Side-chain changes in a minibinder for the acetolactate synthase small subunit

The target was the small subunit of bacterial acetolactate synthase.

Target sequence: MQPLTVILELTVSNHPGVMSHICGLFARRAFNVEGILCLPLPQGDLSRIWLQVADDQRLEQMISQIDKLEDVVQIKRDADGAEVFGKLTALVQ

Starting binder sequence: SPNLNYAMPIAVIDGETDEEFYARDRRDLRLLNPGMTDAEIEEQIAGLLPIWRQLKRNKRAARQ

The two are predicted to dock like this:
């Protein structure tokens, strides 16, 4: 059974505009983003972002482009992210 | 642009108006960030709205 979406986990510097920049990359390619969850990390000026995105052939190229952004410290596919995203989304609904 | 020092969810819900988004996001921000003032919440929502609109446009484009 293939998942409908993939969860990406990002660690970012929490500078103004970083979220808009990431979303802009998806927008330029008409790449569907179903959801975003952002939580601040306790140490310093970093935040964790989970992106729920389409399971699309272009995803690896998109990950590579996001990884090159100045404010993105790390990006990876997150096998556990679907569970975390689901729990946090359910909490706020 | 939104302040990333606050916890925030962004979801695209089909058929949701801007007013429905404001109500949902306001509720969610208060729940996730108990120390956030009303003024801070309103500023955060203003920063989130352009992102939400962009995601909504992307979803329509992907269906076409």

Nothing was measured at the bench; every structure and every effect on binding was computed.

(1) The starting design served as the first parent sequence. M8L changed Met8 in the binder's strand, which lay against the target's Cys38 and shared a backbone hydrogen bond with it. The predicted verdict was neutral, and the parent sequence stood. Leu8 kept both interactions, although the binder's Pro9 lost touch with target Val92. Leucine apparently offered much the same nonpolar surface as methionine.

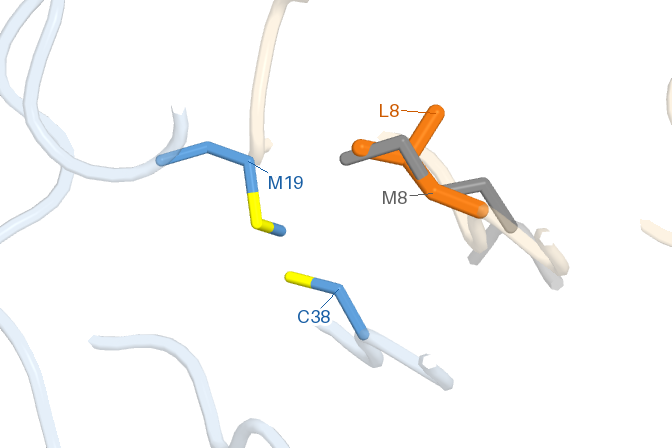
M8L is shown with the old side chain in gray, the new one in orange, and target Met19 and Cys38 in blue. Each close-up shows one of several predicted models, with close polar atoms joined by dashes; a bond that most other predictions lack is treated as absent in the text.

(2) M8W changed the same methionine beside target Cys38, while A11L replaced a strand alanine that only grazed target Glu34 and Gly35. This mutant showed a gain in predicted affinity and became the parent sequence. Trp8 kept the backbone bond and spread across target Met19, Ile36 and Cys38, and Leu11 reached target Phe85 and Thr89. The binder's Arg27 gained a hydrogen bond to the backbone of target Val92, while its Ser1, Pro9 and Ile10 gave up contacts. Greater burial of nonpolar surface probably helped, though neither change could be credited alone.

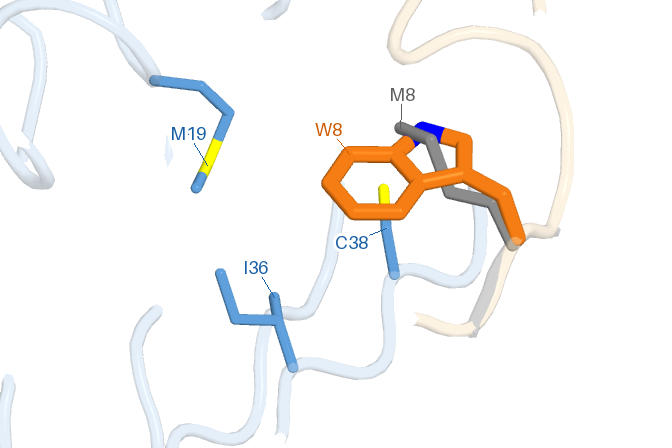
M8W is shown with target Met19, Ile36 and Cys38.

(3) L4P changed a binder loop leucine that nestled among target Asn14, Val18 and Cys38 and hydrogen-bonded through its backbone to target Ser47. Adding L4P was expected to weaken binding, so it was dropped. Pro4 held only the Asn14 contact, though binder Ile10 regained its packing against target Ile36. Proline's shorter reach and lack of an amide hydrogen may explain the lost packing and bond.

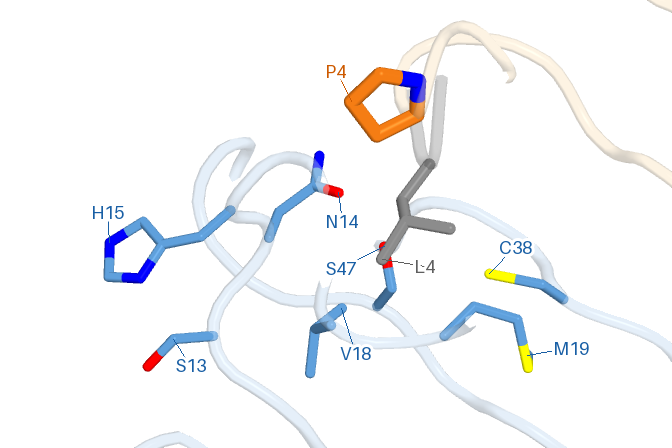
L4P is shown with target residues including Asn14, Val18, Cys38 and Ser47.

(4) D28E lengthened an aspartate in the binder's first helix that rested on target Val92. The mutant was predicted to be a far worse binder and was discarded. It could not be placed reliably on the target, so its contacts were unknown. Since the charge was unchanged, the extra methylene may have been too much for a confined site.

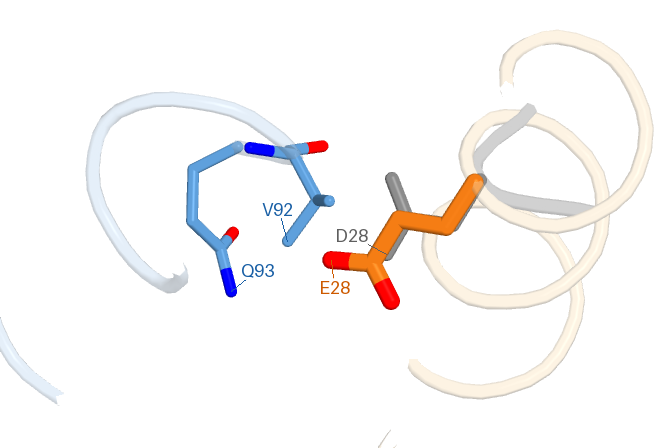
D28E is laid onto the parent's pose beside target Val92 and Gln93.

(5) A61L enlarged an alanine in the binder's second helix that just brushed Ala30 in a target loop. Predicted binding went up, and the change joined the parent sequence. Leu61 settled against Ala30, while the binder's Asn58 lost its contact with that residue. The longer nonpolar side chain probably covered surface that alanine could scarcely reach.

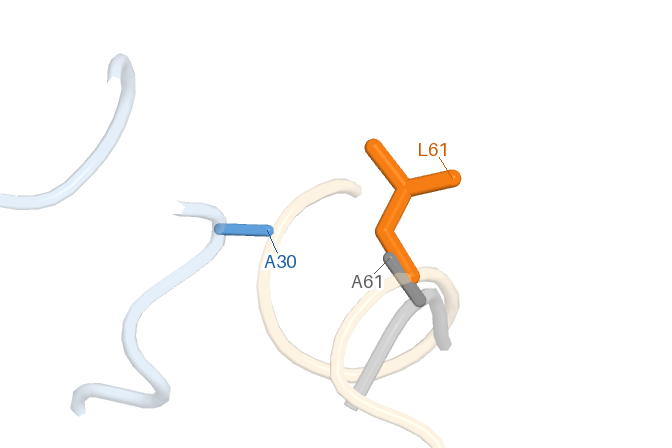
A61L is shown with target Ala30.

(6) P9L replaced a proline in the binder's strand that made only glancing contact with target Ile36 and Leu37. The computed call was for stronger binding, and P9L was carried forward. Leu9 bridged Leu37 in a target strand and Thr89 in a target helix. Elsewhere, binder Leu31 met target Val92, and binder Asn58 returned to target Ala30. Leucine likely filled the space better, and its backbone is also more suited to a strand than proline's.

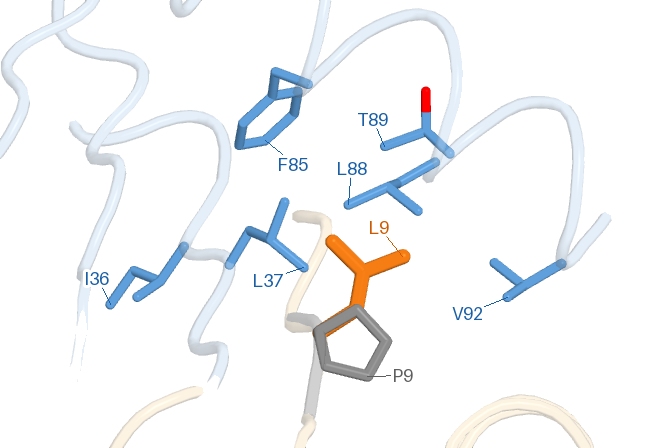
P9L is shown with target residues including Ile36, Leu37 and Thr89.

(7) A7W changed a binder loop alanine at the fringe of target Cys38, Leu39 and Pro40. The verdict on modelled binding was neutral, and Ala7 stayed. Trp7 lay against target Leu39, Pro40 and Leu88, but binder Leu31 parted from target Val92. The new packing may have been offset by that loss, or been too peripheral to matter.

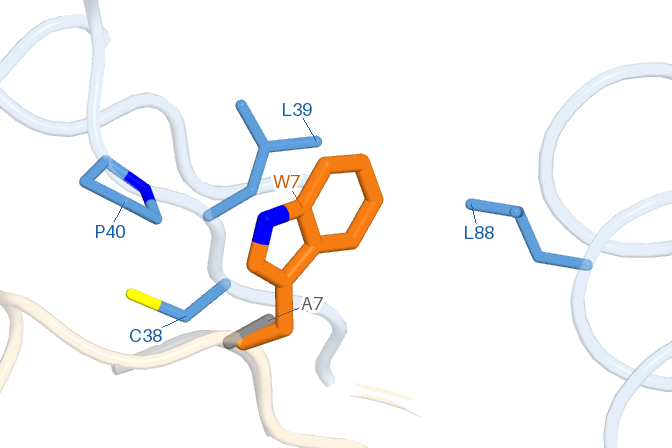
A7W is shown with target Cys38, Leu39, Pro40 and Leu88.

(8) I51V and N58S shortened two residues in the binder's second helix. Ile51 had skimmed target Met19, Cys23 and Ile36, while Asn58 had touched target Ala30 and hydrogen-bonded to the backbone of target Phe31. The mutant showed a large loss of predicted affinity and was set aside. Both new residues made only faint contact, the hydrogen bond was gone, and binder Leu4 left target Val18. The shorter side chains probably left the helix less well seated, though their effects could not be separated.

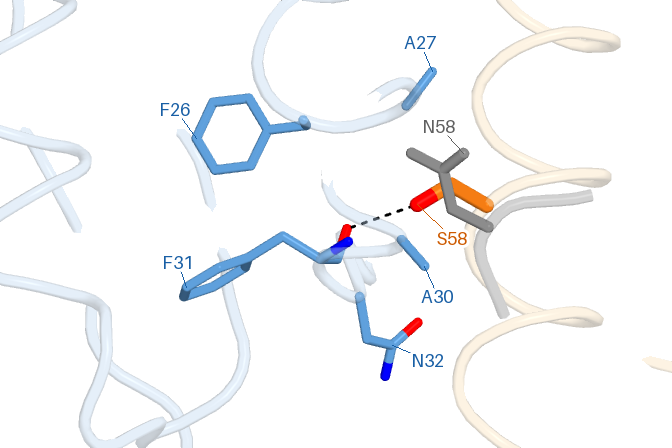
N58S is shown with target Phe26, Ala27, Ala30, Phe31 and Asn32.

(9) I10W changed the binder strand residue whose backbone paired with target Ile36, and L31V shortened a first-helix leucine lying on target Val92. Together they were expected to make binding much weaker, and neither was kept. Trp10 retained the pairing and added packing against target Val33, Gly35 and Ile36, and Val31 still met Val92. Binder Leu9 and Ile51 even gained contacts, with target Phe85 and Cys23 respectively. The contacts did not explain the loss.

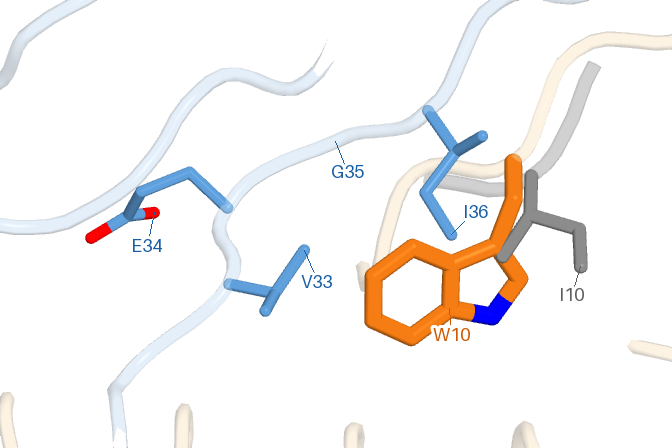
I10W is shown with target Val33, Glu34, Gly35 and Ile36.

(10) I10N put a polar side chain on the same binder residue, the backbone partner of target Ile36. The computed result was a far worse binder, and Ile10 remained. The pose shifted, and Asn10 lost the pairing and merely grazed target Glu34. The binder's opening loop also rearranged, gaining contacts at Asn3, Asn5 and Tyr6 and losing them at Pro2 and Leu4. Asparagine favors strands less than isoleucine does, which may have loosened the pairing.

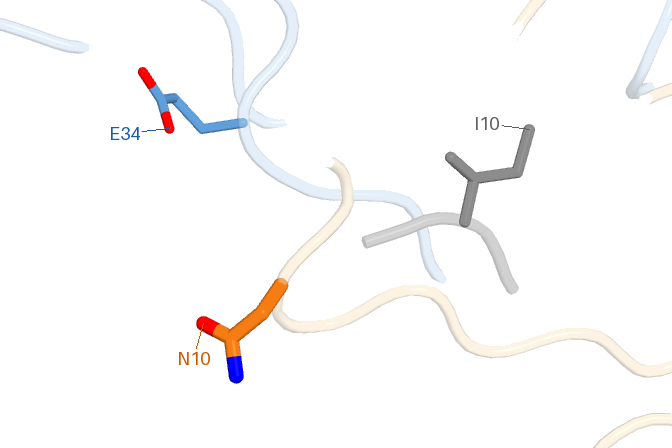
I10N is shown near target Glu34, with the parent binder laid onto the mutant's pose.

(11) S1G changed the binder's first residue, which lightly touched target Pro16, Gly17 and Ser20, and N58R replaced the asparagine that engaged target Ala30 and Phe31. Predicted binding fell steeply, leaving the parent sequence in place. Gly1 made no lasting contact, and Arg58 lay on target Ala30 and Asn32 without the bond to Phe31. Binder Ala7 reached target Leu39, but binder Gln54, Lys59 and Leu61 all lost packing. The long arginine may have unsettled the second helix, although S1G could have contributed.

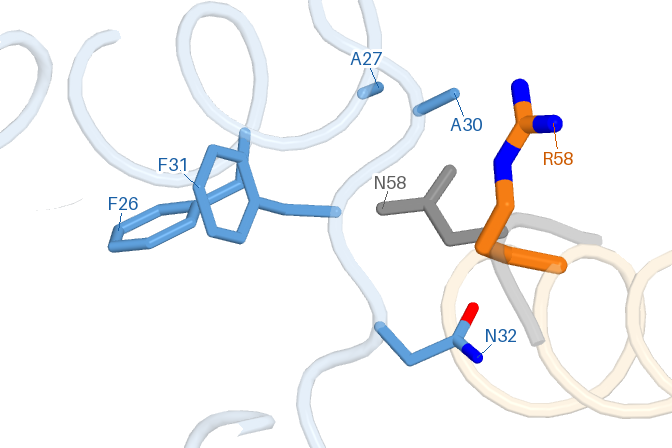
N58R is shown with target Phe26, Ala27, Ala30, Phe31 and Asn32.

(12) L9E replaced the binder strand leucine between target Leu37 and Thr89. The computed call was for far weaker binding, and Leu9 was retained. No dependable bound arrangement emerged. A likely reason was the cost of stripping water from a carboxylate to place it in largely nonpolar surroundings.

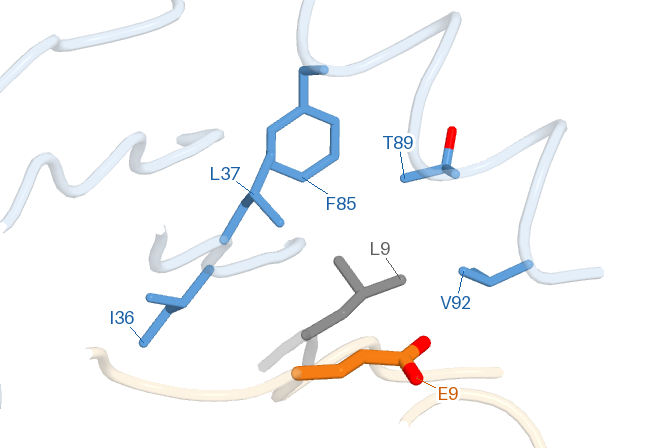
L9E is laid onto the parent's pose among target Ile36, Leu37, Phe85, Thr89 and Val92.

(13) L55Y changed a leucine in the binder's second helix that sat against target Val33 and Ile36. The predicted verdict was a heavy loss, and the change was dropped. Tyr55 only brushed Val33. Binder Ile51 gained contact with target Cys23, while binder Pro2 left target Met19. The rigid ring and its hydroxyl probably did not fit a site that accommodated leucine.

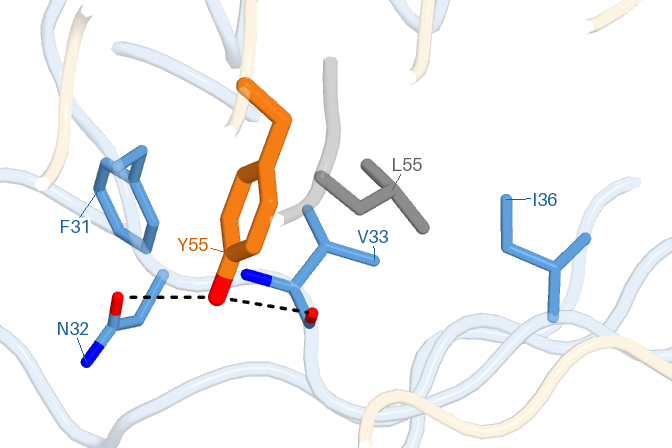
L55Y is shown with target Phe31, Asn32, Val33 and Ile36.

(14) D28T and Q54K changed one residue in each binder helix, where Asp28 had touched target Val92 and Gln54 target Ala27. The mutant was about at parity in predicted affinity, so the parent sequence stood. Thr28 kept its contact, and Lys54 met target Cys23 as well as Ala27, while binder Pro2, Leu32 and Leu61 lost contacts. Set beside D28E, this suggested that compactness mattered more than charge at position 28, although the two changes might have offset each other.

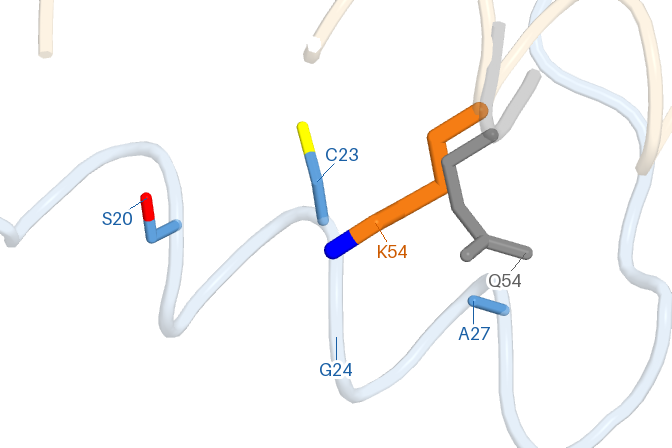
Q54K is shown with target Ser20, Cys23, Gly24 and Ala27.

(15) I10L changed the binder's strand partner of target Ile36, and N58D made an acid of the amide that engaged target Ala30 and Phe31. Adding both was expected to make little difference to binding, and neither was adopted. The binder took a different pose, in which Leu10 made backbone hydrogen bonds with target Ile36 and Cys38, and Asp58 had no consistent partner. Strand pairing may have compensated for the helix contacts, but the altered pose made that uncertain.

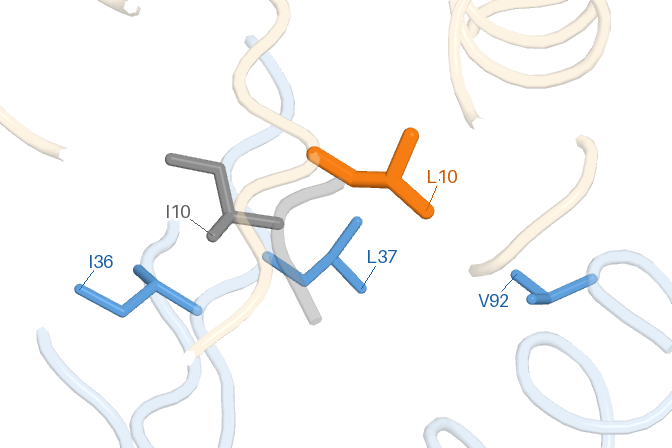
I10L is shown with target Ile36, Leu37 and Val92.

(16) N58F and K59H changed neighbors in the binder's second helix. Asn58 had engaged target Ala30 and Phe31, while Lys59 had lain along target Asn32 and Glu34, forming a salt bridge with the latter. The mutant was modelled as a much poorer binder and was not kept. Its position on the target was unresolved. Removing the amide and the lysine's positive charge plausibly cost both polar links, and the bulky rings may have added crowding.

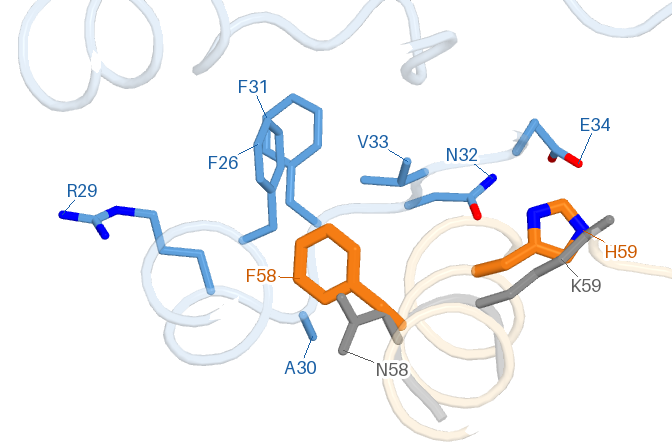
N58F and K59H are laid onto the parent's pose near target residues including Ala30, Phe31, Asn32 and Glu34.

(17) L11Q and L61K replaced two binder leucines, the first lying on target Phe85 and Thr89 and the second on target Ala30. Predicted binding dropped sharply, and both leucines stayed. The mutant bound in another pose, with Gln11 against target Met19 and Cys38 and Lys61 making no stable contact. Polar side chains probably suited the original, mostly nonpolar patches poorly, though either change could have dominated.

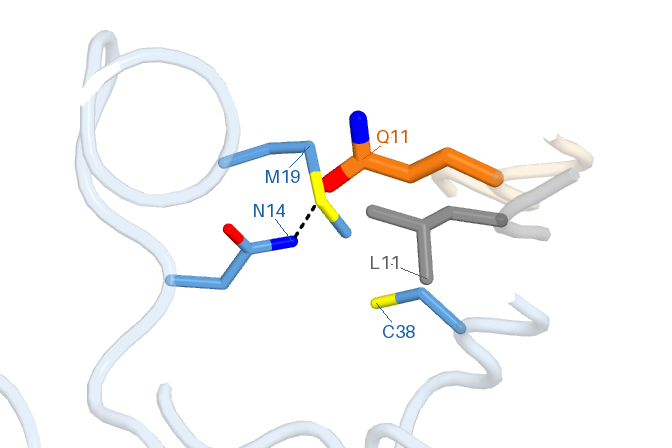
L11Q is shown with target Asn14, Met19 and Cys38, with the parent binder laid onto the mutant's pose.

The best design was mutant 6, which carried M8W, P9L, A11L and A61L. It was predicted to bind far better than the starting design, and its interface was modelled with confidence.

Final binder sequence: SPNLNYAWLILVIDGETDEEFYARDRRDLRLLNPGMTDAEIEEQIAGLLPIWRQLKRNKRLARQ

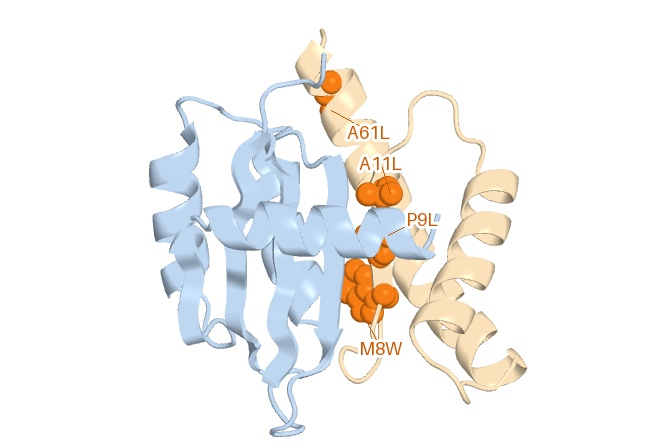
The final complex is shown with the target in pale blue, the binder in pale orange, and the side chains that differ from the start as orange spheres.

The predictions favored a binder strand whose backbone at positions 8, 10 and 12 paired with target Cys38, Ile36 and Glu34, and whose hydrophobic side chains covered the surface on either side. Trp8 faced target Met19, while Leu9 and Leu11 together covered target Leu37, Phe85 and Thr89. The benefits of Trp8 and Leu11 were seen only jointly. Position 10 appeared to suit a medium-sized aliphatic residue.

Around the strand, the predictions favored leucine at binder position 4 against the target's Asn14 and Val18, at position 55 against its Val33 and Ile36, and at position 61 against its Ala30. A compact residue at binder position 28 joined Leu31 and Leu32 around target Val92. Binder Asn58 and Lys59 supplied a hydrogen bond and a salt bridge, although neither was changed alone and one mutant lost the Asn58 contacts at no clear predicted cost.

The single changes to avoid in the binder were proline at 4, glutamate at 9 or 28, asparagine at 10 and tyrosine at 55. Added bulk was no guarantee of stronger predicted binding, since tryptophans at 7 and 10 made new contacts in mutants that did not improve. The clearest predicted gains came where leucine replaced a small residue lying just short of a nonpolar patch on the target.